# Recognition of a DNA ligase BRCT domain by an antibody Fv

The target was the BRCT domain of DNA ligase from Porphyromonas gingivalis. Its site combined helices, strands and loops, with charged side chains, mostly basic, lying alongside a stretch of small residues that left the backbone accessible.

Target sequence: AVSNRLAGKTVVISGTFEKRSRDEYKAMVEDNGGRMAGSVSSKTSFILAGSDMGPSKREKAEKLGVRLMSEEEFLRLIEE

The binder was an antibody Fv, numbered here sequentially along each chain.

Starting design: VH: QITLKESGPTLVKPTQTLTLTCTFSGFSLSTIGFDASWIRQPPGKALEWLASIFWNDIKDYNPSLKSRLTVTKDTSKNQVVLTMTNMDPVDTATYYCARDENFRFDYWGQGTLVTVSS VL: DIQMTQSPSSLSTSVGDRVTITCRASQDIDDFLAWYQQKPGKAPKLLIYDAKKLASGVASRFSGSGSGTDFTFTISSLQPEDVATYFCQQNYDDDFTFGQGTKLEIK

Predicted starting complex, target first:
């Protein structure tokens, strides 16, 4: 990993993004010590949420209290 | 060179508890983003994930087996330990430890066959 | 559990042939799929992750494709050392599962 900024975090990526591809964001999560998952669970730290995030993932996130993080918020978190 | 080696008993009786140890060489279990997992393979059957223990000591278990499994880690010995209670003949399998990065298992031990029979 | 079904269960072909193995997930798993090679008596070896990315040190004759529910693993030109059983594995959810395997032999 390039950094430990996301150490101990499990991230789900959902939706469409303006600045980078989904694959680029997956790499950024892993490069910063995070884990990638495809489905939302009680172990999910946050969802990196794009513009067309599906309603079932949104509903599950609300039920489980999982934070939605915008593309801009995520980039601020990673950038130094 | 990264290597993993499973050790423990090769024969257990039904109802006994199995304890297996995985020793890592050439790689530290404290490395960020890399975890340890236990996976088994009954003779002639598919691989089955059992448990993972993350670099930061978070644990995850196969939900169908969770009540029988415990995984722990000793980073000073560079070892991971799996305990599985109430063994049954259907649990006869080759047990592997593996290094994982996001549940992609890039290095595996050679495996140890554990036979459960009376 | 997400079930992973491989096809065919076995196949026998000649050195130099193109080999195709498929894996179907019981639900959409995006690209959260890996392929492993397991030679007789040995532990599995990771070949492909994220459906199409080659693991470090893996020969370029191996490739993967697909997303969603249908995935394909290809050996572009079969070599004698490729005799093995091949498995797919999903890591989409917290309950990781493997395909039953495809046994590959040389005629």
């Amino acid at each position: 990993a390039v950094s430990n900024r996301l150490a101990g975090k499990t991230v789900v990526i959902s939706g469409t993004f303006e600045k980078r591809s989904r694959d680029e964001y997956k790499a950024m999560v892993e490069d910063n010590g995070g884990r990638m998952a495809g489905s939302v669970s009680s172990k999910t730290s946050f969802i990196l949420a794009g513009s067309d995030m599906g309603p079932s993932k949104r509903e599950k996130a609300e039920k489980l209290g999982v934070r939605l993080m915008s593309e801009e918020e995520f980039l601020r978190l990673i950038e130094e | 060179q990264i290597t993993l080696k499973e050790s423990g008993p090769t024969l257990v009786k039904p109802t006994q508890t199995l304890t297996l140890t995985c020793t890592f060489s050439g790689f530290s279990l404290s490395t960020i983003g890399f975890d340890a997992s236990w996976i088994r393979q009954p003779p002639g059957k598919a691989l089955e994930w059992l448990a993972s223990i993350f670099w930061n000591d978070i644990k995850d278990y196969n939900p169908s087996l969770k009540s029988r499994l415990t995984v722990t880690k000793d980073t000073s010995k560079n070892q991971v330990v799996l305990t599985m209670t109430n063994m049954d003949p259907v649990d006869t399998a080759t047990y592997y430890c593996a290094r994982d990065e996001n549940f992609r298992f890039d290095y595996w031990g050679q495996g140890t066959l554990v036979t459960v029979s009376s | 559990d997400i079930q992973m079904t491989q096809s065919p269960s076995s196949l026998s072909t000649s050195v130099g042939d193109r080999v195709t193995i498929t894996c179907r997930a019981s639900q959409d798993i995006d690209d959260f799929l890996a392929w492993y090679q397991q030679k007789p008596g040995k532990a599995p070896k990771l070949l492909i992750y994220d459906a199409k990315k080659l693991a470090s040190g893996v020969a370029s004759r191996f490739s993967g494709s697909g997303s969603g529910t249908d995935f394909t693993f290809t050996i572009s030109s079969l070599q004698p050392e490729d005799v093995a059983t091949y498995f797919c594995q999903q890591n989409y959810d917290d309950d990781f599962t493997f395909g039953q395997g495809t046994k590959l032999e040389i005629k």

All structures and rankings were computed predictions, and none came from an experiment. Each mutant was made from, and compared with, the best design so far, called the incumbent.

## Light CDR3 and heavy CDR2

Light Tyr92Leu replaced a tyrosine that lay against target Gly38 and Ser39, made backbone-to-backbone hydrogen bonds with both, and formed a further hydrogen bond to the Gly38 backbone. The mutant ranked lower than the starting design. It gave no reliable pose, but a branched leucine probably covered this small-residue loop less well than a flat ring.

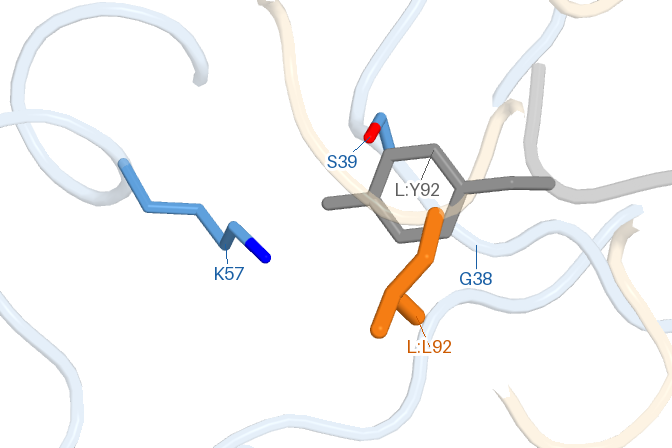
Light Tyr92Leu is shown with the old side chain in gray, the new one in orange, and target Gly38, Ser39 and Lys57 in blue. Only one of the repeated predictions is pictured each time, with dashes for its possible hydrogen bonds; the description keeps to bonds found in a majority of the models.

Heavy Asp60Glu + light Tyr92Asp changed the same tyrosine together with an aspartate that formed a salt bridge to target Lys43. The pair ranked lower, and the complex could not be modelled with confidence. Either the missing ring or the longer acid could have been responsible.

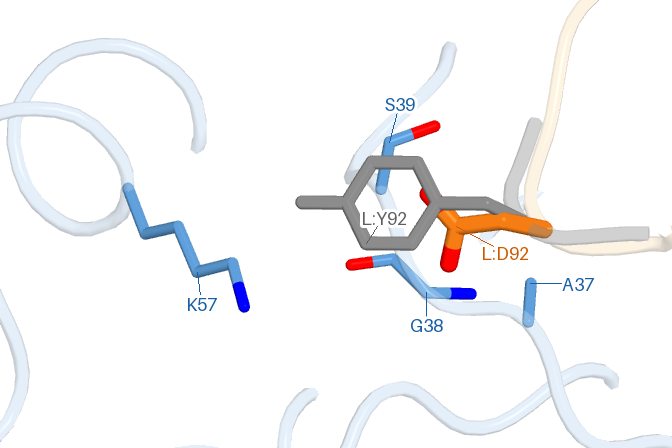
Light Tyr92Asp is laid onto the incumbent's pose beside target Ala37, Gly38, Ser39 and Lys57.

Heavy Ile58Phe enlarged a CDR2 residue that had no consistent contact with the target. This mutant fell below the incumbent. With no dependable pose and no original contact to lose, the interface offered no explanation.

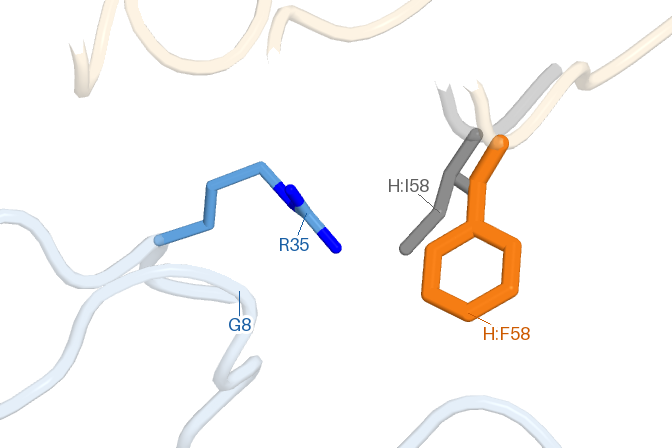
Heavy Ile58Phe is superimposed on the incumbent's pose near target Gly8 and Arg35.

Light Tyr92Gln put a flexible amide in place of the ring covering target Gly38 and Ser39. It ranked lower, leaving the starting design as the incumbent, and its placement was uncertain. Since neither a hydrophobic nor a polar replacement had matched tyrosine, the ring's shape seemed to matter, perhaps by holding the two backbones in register.

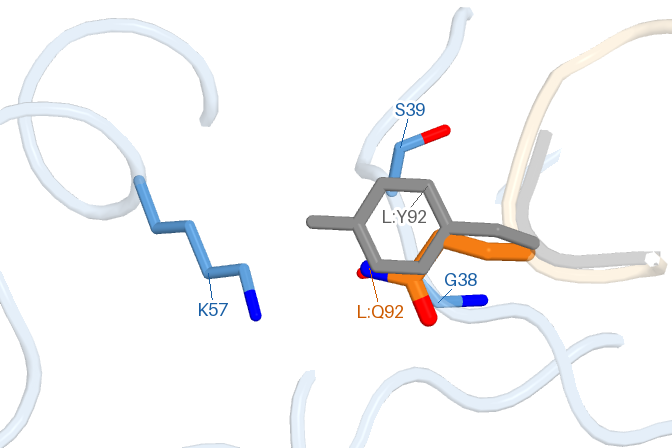
Light Tyr92Gln is laid onto the incumbent's pose with target Gly38, Ser39 and Lys57.

## The heavy chain around target Arg35

Heavy Asp35Glu lengthened a CDR1 acid that only grazed target Arg35. The mutant ranked higher and became the incumbent. The glutamate formed a salt bridge with that arginine, while heavy Phe54 ceased to rest against it. One extra methylene apparently brought the carboxylate within pairing distance.

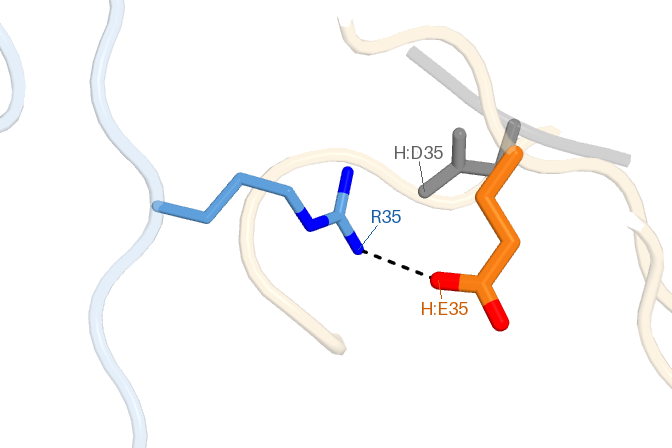
Heavy Asp35Glu is shown beside target Arg35, with the old binder laid onto the new pose.

Heavy Ile32Ser + heavy Asp100Tyr altered an isoleucine that now touched target Ala7 and a CDR3 aspartate that also paired with target Arg35. The ranking dropped steeply, and no trustworthy pose emerged. Removing a hydrophobic contact and a charge partner at once was a plausible cause, although their shares could not be separated.

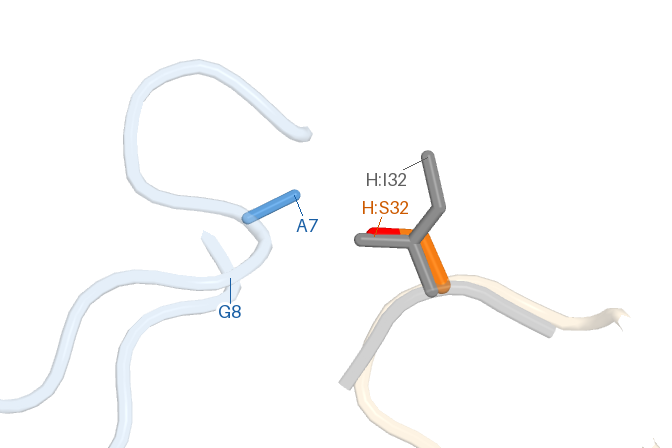
Heavy Ile32Ser is overlaid on the incumbent's pose next to target Ala7 and Gly8.

## Light CDR1 at the target helices, and heavy CDR2

Light Asp31Glu extended an acid that bridged target Arg22 and Lys26 while lying near the like charge of target Asp23. This mutant ranked far lower. Its pose was too uncertain to interpret, but the result suggested that the carboxylate's exact placement among these mixed charges mattered in this incumbent.

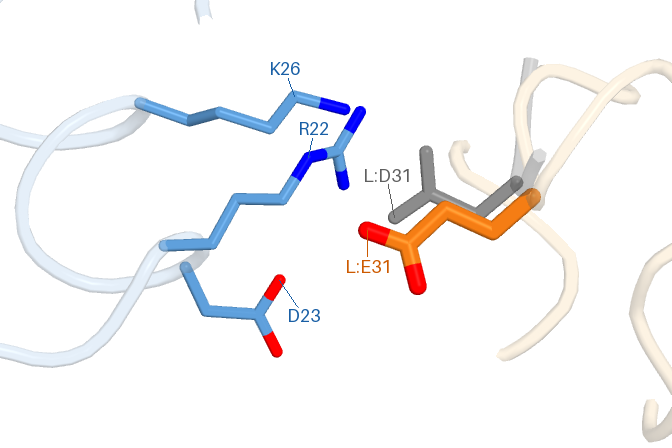
Light Asp31Glu is laid onto the incumbent's pose among target Arg22, Asp23 and Lys26.

Heavy Phe54Leu + light Asp30Glu changed a ring then resting on target Lys43 and an acid paired with target Arg22. Together they ranked higher, and both were carried forward. Light Glu30 kept the salt bridge and added another to target Lys57, whereas heavy Leu54 only brushed target Arg35. The added ion pair may have helped, but neither mutation was tested alone.

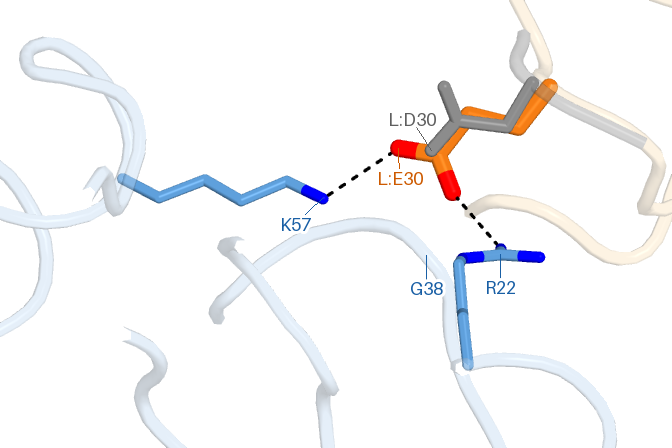
Light Asp30Glu is shown with target Arg22, Gly38 and Lys57.

## Light CDR3 and neighbouring CDR1

Light Asp93Gln removed the charge from a residue in marginal contact with target Ser39. The ranking was essentially unchanged, so the incumbent stayed. Glutamine made the same glancing contact, and elsewhere heavy Asn102 came to touch target Arg35. The charge at light position 93 appeared to contribute little.

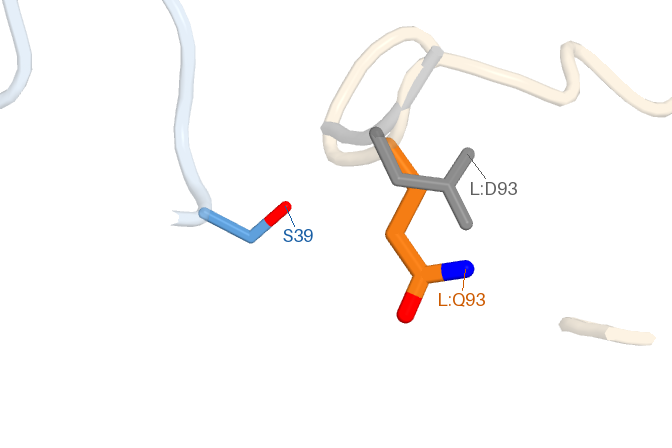
Light Asp93Gln is shown beside target Ser39.

Light Asp93Leu gave the same peripheral position, near target Ser39, a hydrophobic side chain. It ranked about level with the incumbent and was not kept. Leucine scarcely reached the serine, while light Phe32 lost its contact with target Met36 and light Tyr92 its backbone-to-backbone hydrogen bond with target Gly38. Light position 93 probably engaged the target too little to discriminate among these side chains.

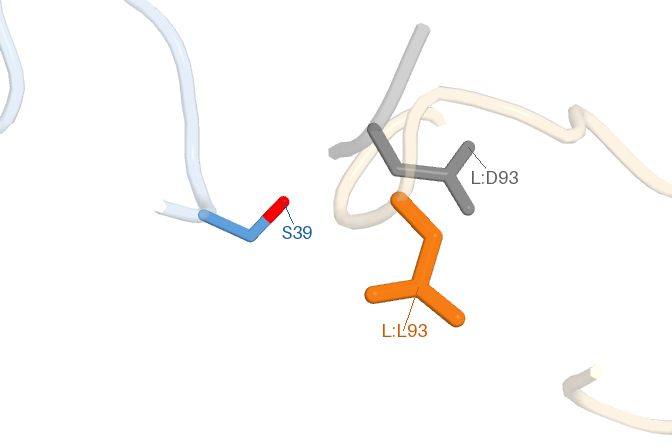
Light Asp93Leu appears next to target Ser39.

Light Glu30Trp exchanged the acid bridging target Arg22 and Lys57 for a large aromatic residue. The result was roughly a tie, and glutamate remained. Tryptophan lay against target Arg22, Asp23 and Lys26 and hydrogen-bonded to that aspartate. Target Arg35 also gained a hydrogen bond from the heavy Gly33 backbone and a contact with heavy Asn102. These additions may have offset the lost salt bridges.

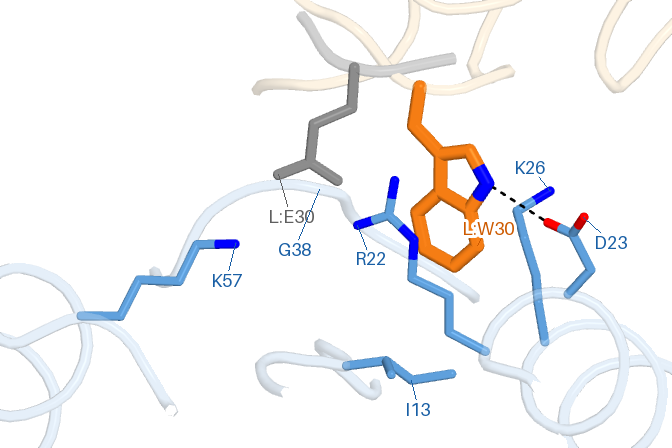
Light Glu30Trp is shown among target residues including Arg22, Asp23, Lys26 and Lys57.

Light Asp94Pro replaced a residue that hydrogen-bonded to target Ser41 and leaned on target Lys43. Ranking higher, this mutant became the incumbent. Proline gave up the hydrogen bond but nestled against target Ala37 and Lys43, and light Asp95 gained a salt bridge to that lysine. Heavy Ile32 and Trp55 picked up contacts with target Asn4 and Ala7, respectively, while heavy Phe103 left target Ala37. Proline's constrained backbone may have settled the loop into a shape that suited the wider interface.

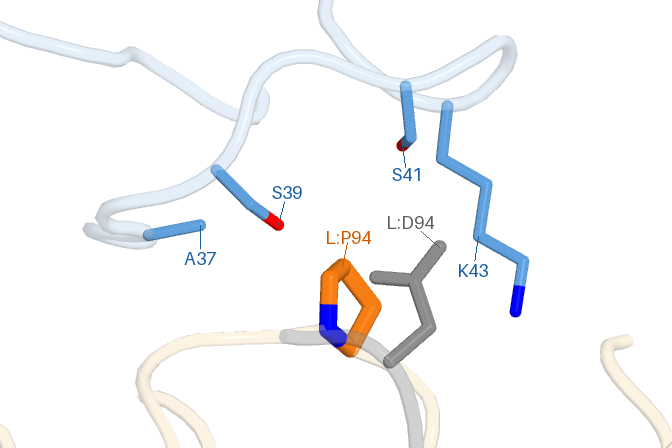
Light Asp94Pro is shown with target Ala37, Ser39, Ser41 and Lys43.

## The two CDR1 loops

Heavy Gly33Asn + light Asp31Glu added a side chain where glycine had just skimmed target Ala7, and lengthened the acid then paired with target Lys26 near target Asp23. The double mutant ranked higher and replaced the incumbent. Heavy Asn33 sat against target Ala7 and Gly33 and hydrogen-bonded to the backbone of target Gly8 and Gly33. Light Glu31 bridged both target Arg22 and Lys26, still close to target Asp23.

Light Asp31Glu alone had ranked far lower in an earlier design. The asparagine may have outweighed a continuing penalty, or the intervening mutations may have made glutamate acceptable. This comparison could not distinguish the two.

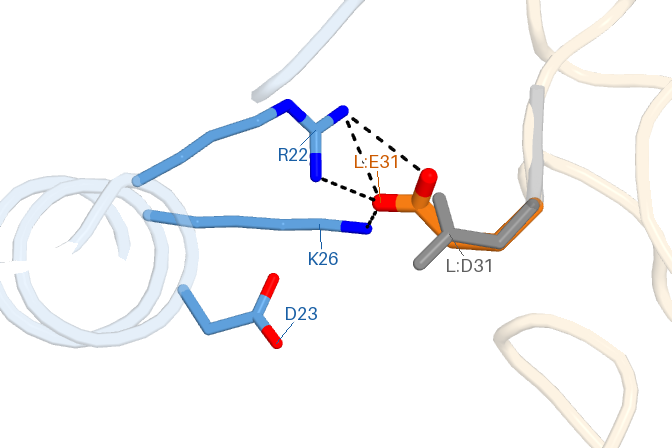
Light Asp31Glu is shown facing target Arg22, Asp23 and Lys26.

## Heavy CDR2 beside target Lys43

Heavy Asp60Glu, this time alone, lengthened an acid resting against target Lys43. It ranked below the incumbent. The glutamate kept that contact and added a salt bridge to target Arg35, and heavy Arg104 no longer lay near the like charge of target Lys26. These seemingly favorable changes did not account for the outcome.

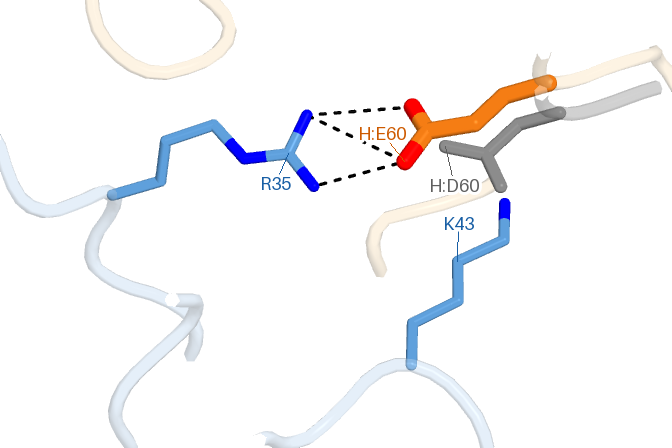
Heavy Asp60Glu is shown with target Arg35 and Lys43.

Heavy Asp60Pro substituted a rigid ring for the same aspartate at target Lys43. The mutant ranked far lower. Proline hardly reached the lysine, the pose shifted, and heavy Asn33 lost its contact with target Ala7 and its hydrogen bonds to the target backbone. Proline may have distorted CDR2 enough to disturb the seating of the heavy chain.

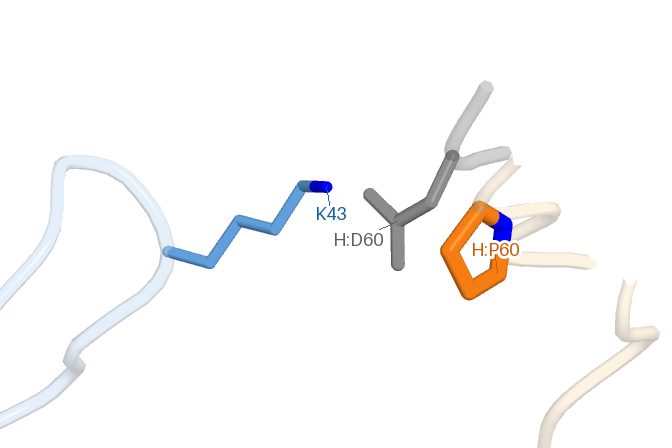
Heavy Asp60Pro is shown beside target Lys43.

## The interface as a whole

The best design carried heavy Gly33Asn + Asp35Glu + Phe54Leu and light Asp30Glu + Asp31Glu + Asp94Pro. It ranked far higher than the starting design, and its interface was predicted with confidence.

Final design: VH: QITLKESGPTLVKPTQTLTLTCTFSGFSLSTINFEASWIRQPPGKALEWLASILWNDIKDYNPSLKSRLTVTKDTSKNQVVLTMTNMDPVDTATYYCARDENFRFDYWGQGTLVTVSS VL: DIQMTQSPSSLSTSVGDRVTITCRASQDIEEFLAWYQQKPGKAPKLLIYDAKKLASGVASRFSGSGSGTDFTFTISSLQPEDVATYFCQQNYDPDFTFGQGTKLEIK

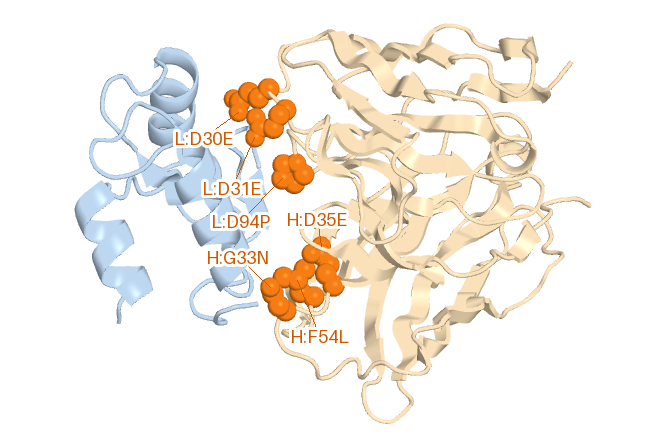
The whole final complex is shown with the target in pale blue, the binder in pale orange, and side chains that differ from the start as orange spheres.

The predictions favored acids placed to reach the target's basic residues: heavy Glu35 for Arg35, light Glu30 for Arg22 and Lys57, light Glu31 for Arg22 and Lys26, light Asp50 for Lys26, and light Asp95 for Lys43. Tryptophan served about equally well at light position 30, and light position 93 tolerated both replacements tried.

Along target Met36 to Ser39, the favored design offered rings and backbone hydrogen bonds, through light Phe32, Tyr92 and Pro94 and heavy Asn102 and Phe103. Around target Ala7 and Gly8, it combined the broad surface of heavy Trp55 with the small, hydrogen-bonding amide of heavy Asn33.

The predictions disfavored replacing light Tyr92, putting phenylalanine at heavy position 58, putting glutamate or proline at heavy position 60, and giving up heavy Ile32 and Asp100 together. They supported no general rule of lengthening acids: glutamate helped at heavy position 35, hurt at heavy position 60 despite a new salt bridge, and was favored at light position 31 only alongside other mutations.